The surface this nanobody covers on its target, a peptidase A2 domain-containing protein from Flavobacteriaceae, is built mainly from a short helix and two loops. It mixes hydrophobic side chains with lysines and glutamates.

Target sequence: MENKYNLGITYKGKIIPNGIPYLKVKIEGIKIPKELKFYENGIDAILDTGAVNSHFAPSFAKLIGVKPIRKEFGNYIVSGGVSENNVYNVDFNINGINNNFKEEFKELPYEFIFPIIFGNEFLIKCKSLNIDFTNKVYTLEL

Starting nanobody: QVQLVESGGGLVQAGGSLRLSCAASGSIANNFYIGWYRQAPGKQRELVAAIVGGGKLNYADSVKGRFTLSRDNAKNTVYLQMNSLKPEDTAVYYCNVIRRGDYWGQGTQVTVSS

In silico complex, binder last:
């Protein structure tokens, strides 16, 4: 039995200049702090097929003040070893998709310029991801 | 962990300019958040300017158009150019890098005389 969203929604989005698909996300139950003012209408997130887990950048997680539900140990190549990472479970919406999502996000052990990474834990619940590098767009079937 | 050292503060007349520097002991190129804050006597520390998401510039309303935030990743340094200074800009200015830890410099005093 597959754990799919199965929404019948085709979402069309844009890739950033280096080829990465991105979205705008609103997290429920938080107030965007003044440090992140320009995210009031949507927090930048990327889709990353190279990531198993979905992630928050550590500074982003700290600034929005969400409480972790647990900690997990992980081994990350770029951090050079095992680290203990917060895990968060948040309700959110994706701008342009009429659905309430709830997913787990793992704190990265290193800083990253995007606040949110959607990994394969999210992507495998979708039907397909198609990236058109010529037209610099992507299609996500949910 | 990272160490931060602010410099460039001093005494300046109203209408003048100062350039603050924040030198980091390691790379800050991939940091989601790098900020400048200030604290005047008897007041809470307040946001002045921040670089967010690798290049988005966020300024407090009180400094927009007068202050410019920039960085030199090769030197691991962040700059705050402060123009048209006013007496109300008098404060200790701190740079801040947030990672898993929250890192602050020791601060640099800016005093604007009327």
């Amino acid at each position: 039995m597959e754990n799919k969203y199965n929404l019948g929604i085709t979402y069309k989005g844009k890739i950033i200049p280096n080829g990465i698909p991105y979205l705008k996300v609103k997290i429920e139950g938080i107030k965007i702090p003044k440090e992140l003012k320009f995210y009031e209408n949507g927090i930048d997130a990327i889709l990353d097929t190279g990531a198993v887990n979905s992630h928050f950048a550590p500074s982003f997680a700290k600034l929005i003040g969400v409480k972790p539900i647990r900690k997990e140990f992980g081994n990350y190549i770029v951090s050079g070893g095992v680290s203990e990472n917060n895990v968060y479970n948040v309700d959110f919406n994706i701008n342009g998709i009429n659905n309430n999502f709830k997913e787990e996000f793992k704190e990265l052990p290193y800083e990253f310029i995007f606040p949110i990474i959607f990994g394969n834990e999210f992507l495998i619940k979708c039907k397909s991801l198609n990236i058109d590098f010529t037209n610099k767009v992507y299609t996500l079937e949910l | 962990q990272v160490q931060l050292v602010e410099s460039g503060g001093g005494l300046v007349q109203a209408g003048g300019s100062l350039r603050l520097s924040c030198a980091a002991s390691g790379s800050i190129a991939n940091n989601f958040y790098i900020g400048w804050y200030r604290q005047a006597p008897g007041k809470q520390r307040e946001l002045v300017a921040a670089i967010v998401g690798g290049g988005k510039l966020n300024y407090a309303d009180s400094v927009k158009g007068r202050f410019t935030l920039s960085r030199d990743n090769a030197k691991n340094t962040v700059y705050l150019q402060m123009n048209s200074l006013k007496p109300e800009d008098t404060a200790v200015y701190y740079c801040n890098v947030i990672r898993r830890g929250d890192y602050w410099g020791q601060g640099t005093q800016v005093t604007v005389s009327s």

Residues are numbered sequentially along each chain, not by an antibody scheme. Every structure and outcome here comes from computation, and none from experiment. Each round makes one or two swaps in the incumbent, the best binder so far, and compares the variant with it.

## Round 1: Gly53Arg and Asn58Thr

Both swaps fall in CDR2. Gly53 grazes target Tyr39 and Ile113, while Asn58 hydrogen-bonds to the backbone of target Lys34 and Glu35 and rests on Phe38.

Predicted binding is reduced, and the model finds no convincing pose. Arginine may be too bulky, or threonine too short to keep the hydrogen bonds. The starting design stays.

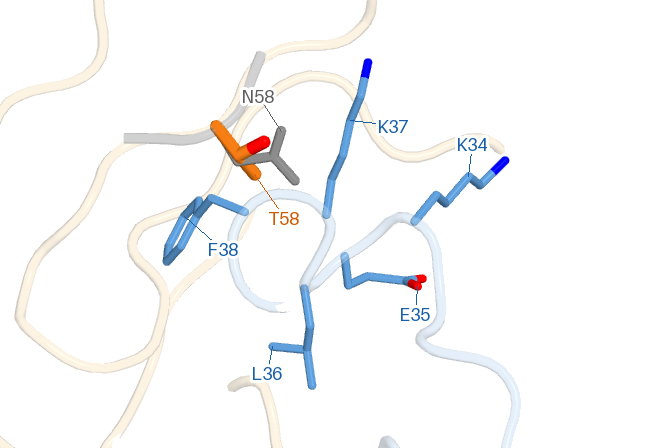
Asn58Thr, laid onto the earlier pose beside target Lys34 to Phe38, with the old side chain gray, the new one orange and target residues blue. In every panel, a dashed line is a polar contact in that particular model; the text goes by what most predictions agree on, which may be fewer bonds.

## Round 2: Gly54Thr and Arg100Tyr

Gly54 in CDR2 brushes target Ile113. Arg100 in CDR3 lies against target Pro58 and Pro109, hydrogen-bonds to Asn85 and the Glu84 backbone, and forms a salt bridge with Glu107.

The variant is less likely to bind, by the model, and its placement is uncertain. Tyrosine cannot form the salt bridge, but threonine might equally strain the CDR2 turn.

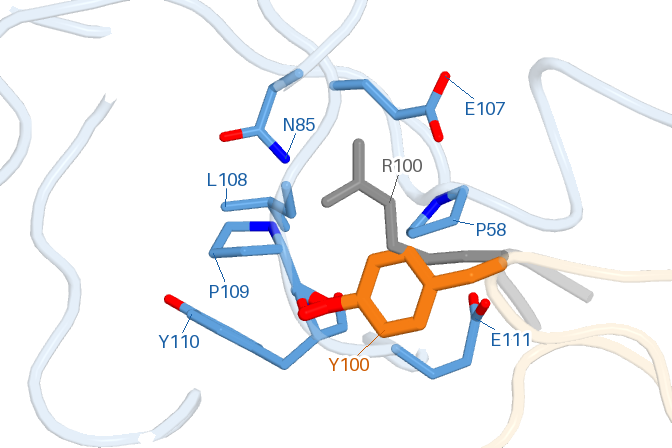
Arg100Tyr near target Pro58, Asn85 and Glu107 to Glu111.

## Round 3: Gly54Pro and Ile98Glu

Gly54, at the edge of target Ile113, changes along with CDR3's Ile98, which sits on Ser59, Lys62 and Leu63 of the target helix.

Predicted affinity decreases, with no reliable pose to inspect. A charge beside Leu63 could be costly, as could a rigid proline in place of flexible glycine.

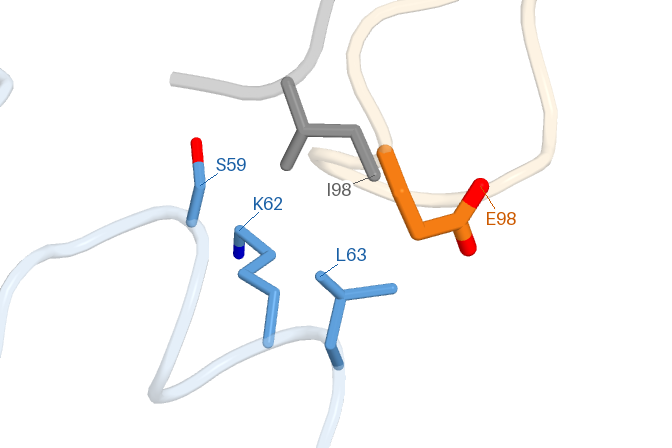
Ile98Glu with target Ser59, Lys62 and Leu63.

## Round 4: Phe32Tyr and Arg100Lys

Phe32 in CDR1 nestles among target Leu36, Tyr39, Ser59, Phe60, Leu63 and Pro115, and its backbone hydrogen-bonds to Glu111. Arg100 holds the salt bridge to target Glu107.

Conservative as both swaps are, predicted binding is reduced and the pose becomes doubtful. The mostly hydrophobic pocket may not accept a hydroxyl, or lysine may fail to reproduce arginine's hydrogen bonds.

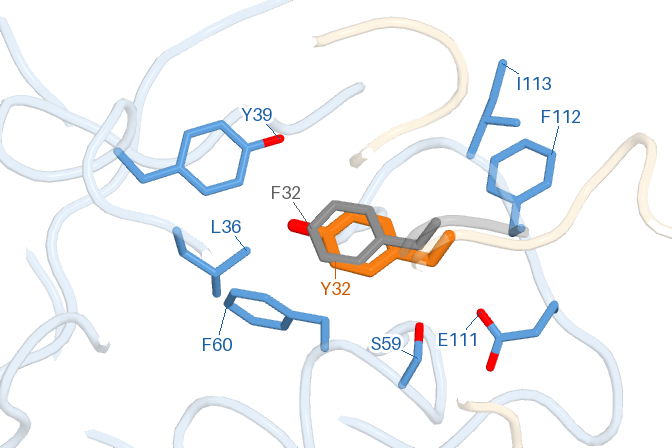
Phe32Tyr among target Leu36, Tyr39, Ser59, Phe60 and Glu111 to Ile113.

## Round 5: Gly55Asp

Gly55 in CDR2 has no lasting contact with the target.

Predicted affinity increases, and this variant becomes the incumbent. Asp55 makes no steady contact either, but binder Asn30 gains a backbone-to-backbone hydrogen bond with target Ile113. The effect is probably indirect, perhaps through loop shape; the contacts do not explain how.

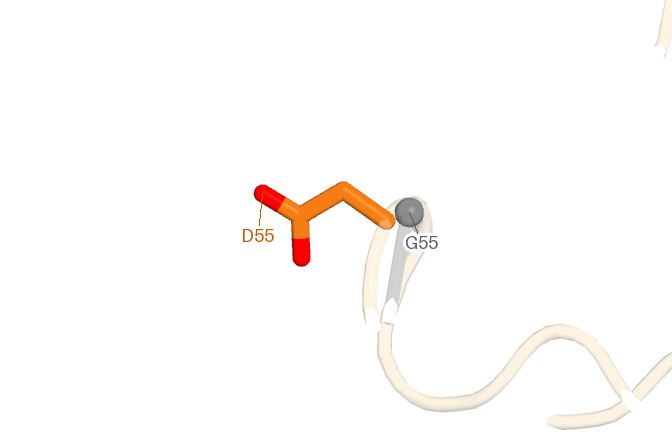
Gly55Asp, with no target residue near enough to draw.

## Round 6: Asn30Ser and Phe32Ile

In CDR1, Asn30 pairs its backbone with that of target Phe112 and Ile113, and Phe32 fills the pocket around target Leu36 and Phe60.

This variant is far less likely to bind, by the model, which cannot place it with confidence. Isoleucine is hydrophobic but lacks the ring's reach and flat face, so it may underfill the pocket. Serine could also contribute.

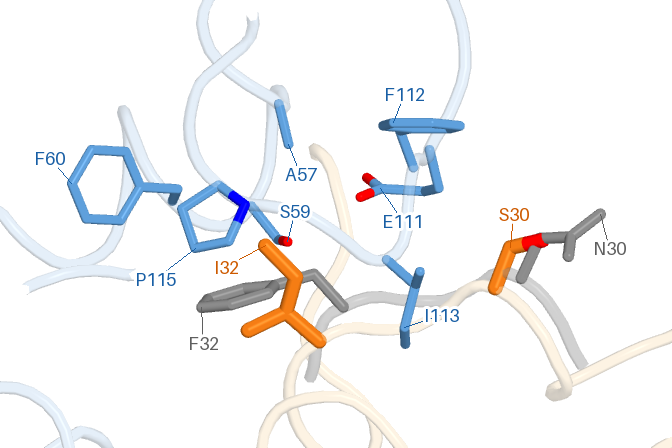
Phe32Ile and Asn30Ser near target Ser59, Phe60, Glu111 to Ile113 and Pro115.

## Round 7: Phe32Met and Arg100Tyr

These swaps replace the Phe32 ring in the target pocket and the Arg100 side chain that reaches target Asn85 and Glu107.

Predicted affinity decreases sharply, and no dependable pose emerges. Flexible methionine may be a poor substitute for a rigid ring, although Arg100Tyr also appeared in the round 2 loss and could share the blame.

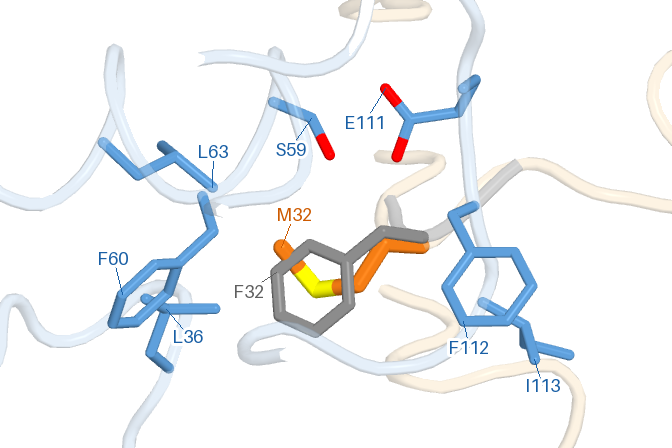
Phe32Met amid target Leu36, Ser59, Phe60, Leu63 and Glu111 to Ile113.

## Round 8: Phe32Thr and Tyr33Ala

Next to Phe32 and its pocket, the binder's Tyr33 leans on target Glu35 and Leu63.

Predicted binding is greatly reduced, leaving the pose unresolved. Trading two adjacent rings for small side chains probably removes much of the surface CDR1 buries.

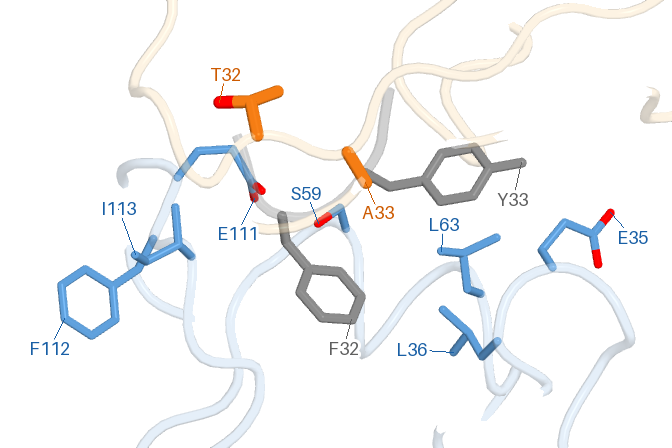
Phe32Thr and Tyr33Ala, laid onto the earlier pose near target Glu35, Leu36, Leu63 and Glu111 to Ile113.

## Round 9: Gly53Ser

Gly53 only skims target Tyr39 and Ile113.

Predicted binding is essentially unchanged, so the incumbent stays. Ser53 adds a hydrogen bond to the backbone of target Ile113. A small side chain seems to fit, but its new bond may merely replace one with water.

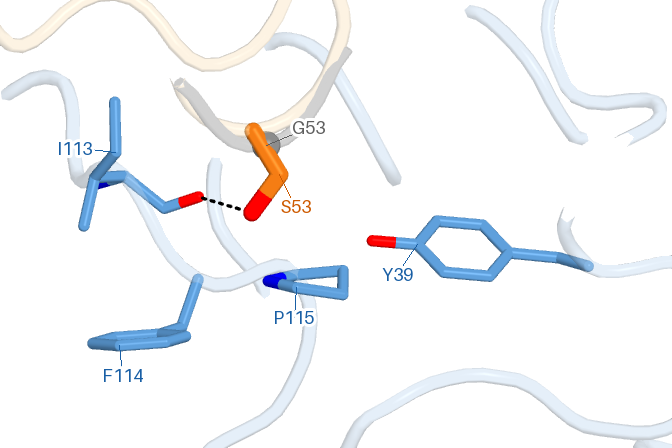
Gly53Ser beside target Tyr39 and Ile113 to Pro115.

## Round 10: Gly53Glu

The same glycine, close to target Tyr39 and Ile113, now becomes a longer, acidic residue.

Predicted affinity decreases steeply, and the model loses confidence in the pose. With serine tolerated and arginine part of a losing pair, the simplest inference is that this spot is too tight for long, charged side chains.

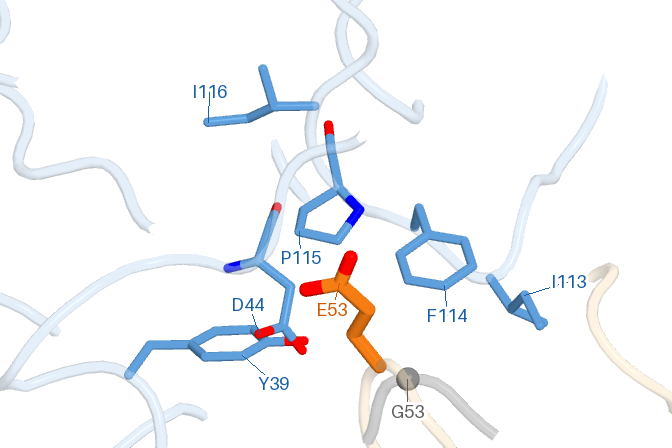
Gly53Glu, laid onto the earlier pose near target Tyr39, Asp44 and Ile113 to Ile116.

## Round 11: Asn30Ser and Tyr59Asn

Both old residues bind through their backbones: Asn30 to target Phe112 and Ile113, and CDR2's Tyr59 to target Lys37.

By the model, the variant is much less likely to bind, and it has no trustworthy pose. Backbone bonds could survive either swap, so the contacts do not explain the loss. A change in loop shape is one possibility.

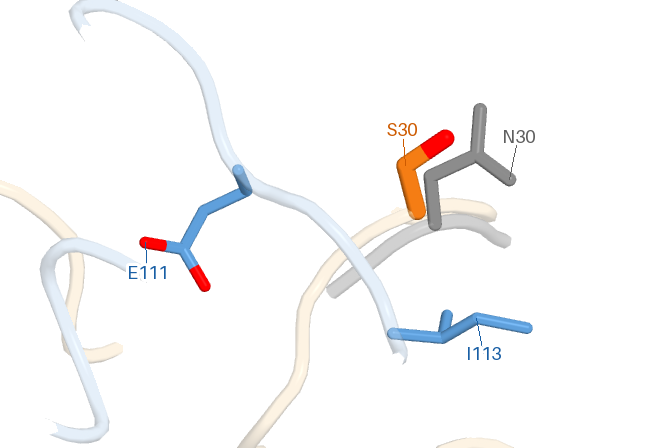
Asn30Ser near target Glu111 and Ile113.

## Round 12: Lys56Pro

Lys56 in CDR2 lies across target Phe38 and Tyr39 and ends in a salt bridge with Asp44.

There is a large decrease in predicted affinity, with no settled pose. Proline offers neither the long chain nor the charge, and it may distort the backbone as well.

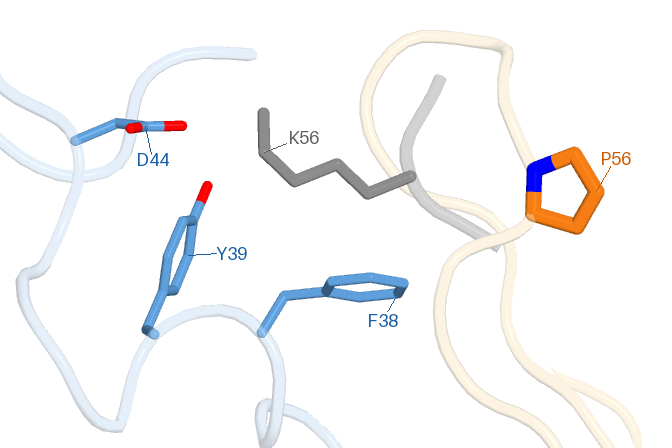
Lys56Pro, laid onto the earlier pose with target Phe38, Tyr39 and Asp44.

## Round 13: Tyr33Phe and Leu57Ile

Tyr33 rests on target Glu35 and Leu63, and CDR2's Leu57 makes glancing contact with target Phe38.

Predicted binding is about the same, and neither swap is kept. Both new residues touch what the old ones did, suggesting that the ring at 33 works without its hydroxyl.

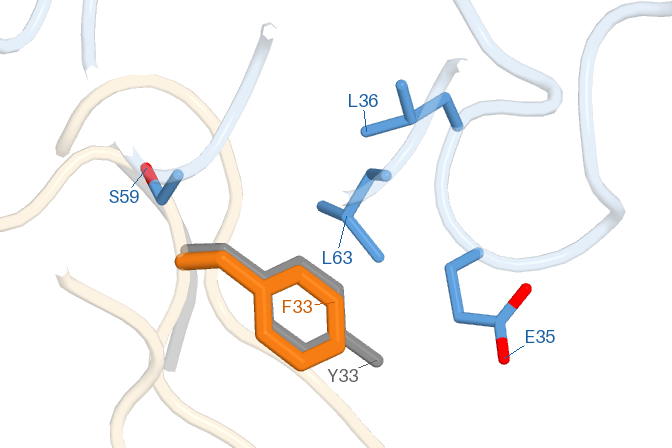
Tyr33Phe with target Glu35, Leu36, Ser59 and Leu63.

## Round 14: Asn58Tyr and Ile98Pro

Asn58 hydrogen-bonds to target Lys37 and the backbone of Lys34 and Glu35, and touches Phe38. Ile98 sits on target Ser59, Lys62 and Leu63.

Predicted binding is greatly improved, and both swaps enter the incumbent. Tyr58 gives up the hydrogen bonds to lie against target Lys34, Glu35 and Phe38, while Pro98 keeps Lys62 and Leu63. Binder Phe32 gains a backbone bond to target Phe112 but leaves Ser59 and Leu63. Binder Val97 reaches target Glu111, and framework Tyr37 loses its bond to target Glu35.

The aromatic ring may bury more of the target loop, and proline may stiffen CDR3. Their contributions cannot be separated.

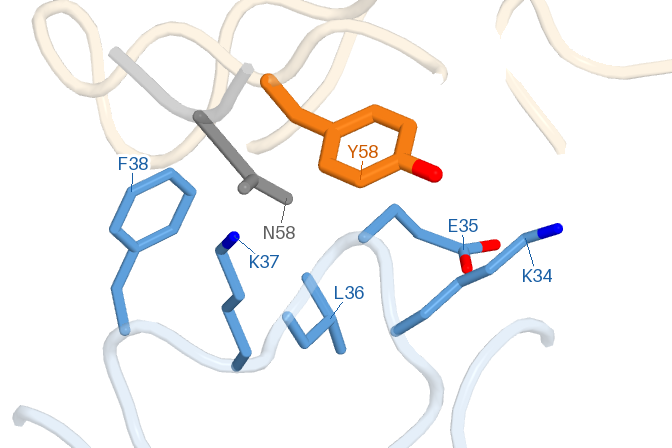
Asn58Tyr against target Lys34 to Phe38.

## Round 15: Asn31Tyr and Tyr33Phe

In CDR1, Asn31 touches target Glu111, and Tyr33 touches target Glu35 and Leu63.

The variant is more likely to bind, by the model, and takes over as incumbent. Tyr31 stays on Glu111, Phe33 adds target Leu36, and Pro98 reaches target Ser59, although Phe32 loses its backbone bond to Glu111.

Tyr31 may cover the glutamate's carbon chain better, and Phe33 may settle closer to the leucines. Round 13's neutral result hints that Tyr31 matters, but the background has since changed.

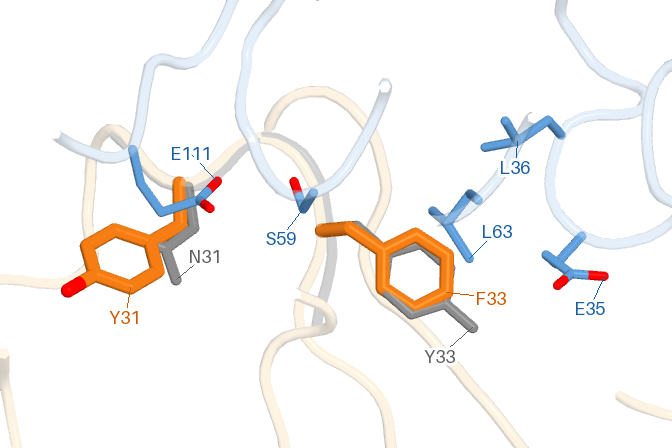
Tyr33Phe and Asn31Tyr with target Glu35, Leu36, Ser59, Leu63 and Glu111.

## Round 16: Phe33Tyr and Arg99Glu

Phe33 contacts target Glu35, Leu36 and Leu63. Arg99 in CDR3 lightly touches target Pro58 and Lys62.

Predicted affinity decreases, so the incumbent holds. Tyr33 loses Leu36, Glu99 lands near the like-charged target Glu111, and Phe32 loses its backbone bond to target Phe112. Charge repulsion and looser packing are both plausible causes.

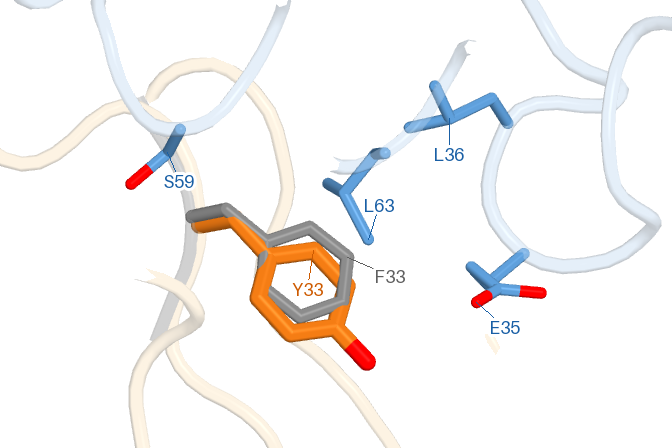
Phe33Tyr near target Glu35, Leu36, Ser59 and Leu63.

## Round 17: Tyr58Asn and Pro98Ile

These swaps restore two starting residues. Tyr58 covers target Lys34, Glu35 and Phe38, and Pro98 lies on target Ser59, Lys62 and Leu63.

Predicted binding is strongly reduced. Asn58 recovers its hydrogen bonds and Arg100 its salt bridge to target Glu107. Meanwhile, Ile98 misses target Ser59, and binder Phe33, Val52 and Val97 lose target Leu36, Phe38 and Glu111, respectively. Close packing seems worth more here than the regained polar bonds, though again only the pair is tested.

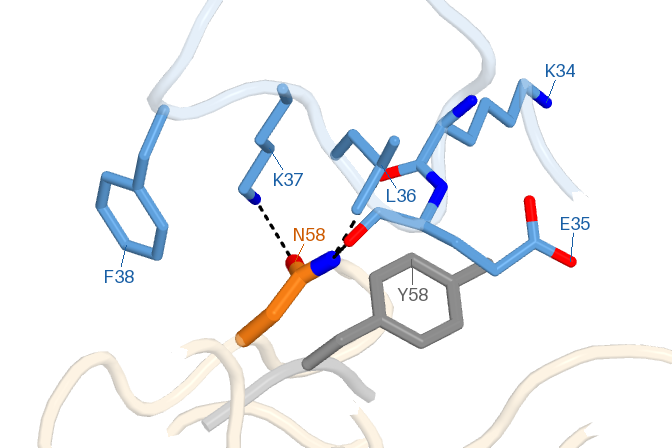
Tyr58Asn beside target Lys34 to Phe38.

## Round 18: Tyr58Phe

This swap removes just the hydroxyl from the ring lying on target Lys34, Glu35 and Phe38.

The model leaves predicted binding practically unchanged, and Tyr58 stays. Phe58 touches the same residues, so the ring appears to do the work. Arg100 regains bonds to target Glu84 and Glu107 without evident benefit.

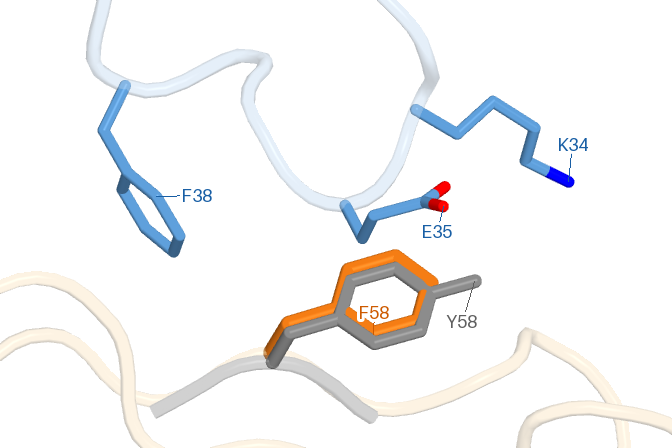
Tyr58Phe with target Lys34, Glu35 and Phe38.

## The resulting design

The best design is the round 15 incumbent, carrying Asn31Tyr, Tyr33Phe, Gly55Asp, Asn58Tyr and Ile98Pro. Its predicted binding is greatly improved over the start, and its modelled interface is confident.

Final sequence: QVQLVESGGGLVQAGGSLRLSCAASGSIANYFFIGWYRQAPGKQRELVAAIVGGDKLYYADSVKGRFTLSRDNAKNTVYLQMNSLKPEDTAVYYCNVPRRGDYWGQGTQVTVSS

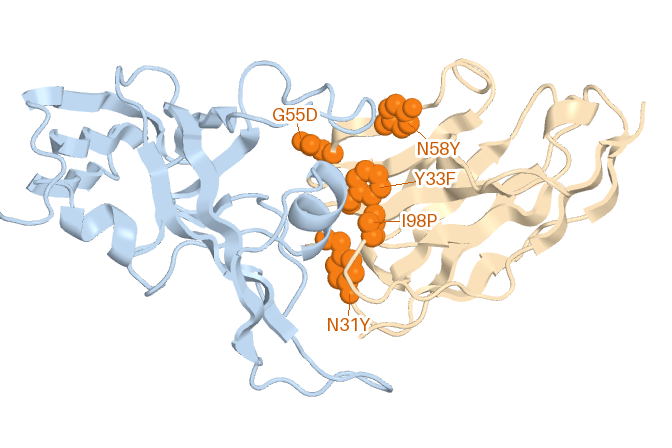
The whole final complex, with the target pale blue, the binder pale orange and side chains that differ from the start as orange spheres.

## What this target wants

The predictions favor aromatic packing, supported by backbone hydrogen bonds from binder positions 30 and 32 to target Ile113 and Phe112. Binder Phe32 sits among target Leu36, Tyr39, Phe60, Ile113 and Pro115. Every variant replacing it fares worse, though each carries a second swap. Beside it, the favored pairing is Tyr31 on target Glu111 and Phe33 on target Glu35, Leu36 and Leu63.

At binder position 58, tyrosine or phenylalanine suits target Lys34, Glu35 and Phe38, in combination with Pro98 against the helix. Binder Val52 and Lys56 cover target Phe38 and Tyr39, and Asp55 helps without steady contact. Arg100 is less certain: its partners shift, and it ends near the like-charged target Lys71.

The predictions argue most clearly against glutamate at binder position 53, where glycine or serine fits, and against proline at 56. On evidence from paired swaps, they also discourage shrinking the CDR1 rings, replacing Asn30 or Gly54, and placing glutamate at 98 or 99.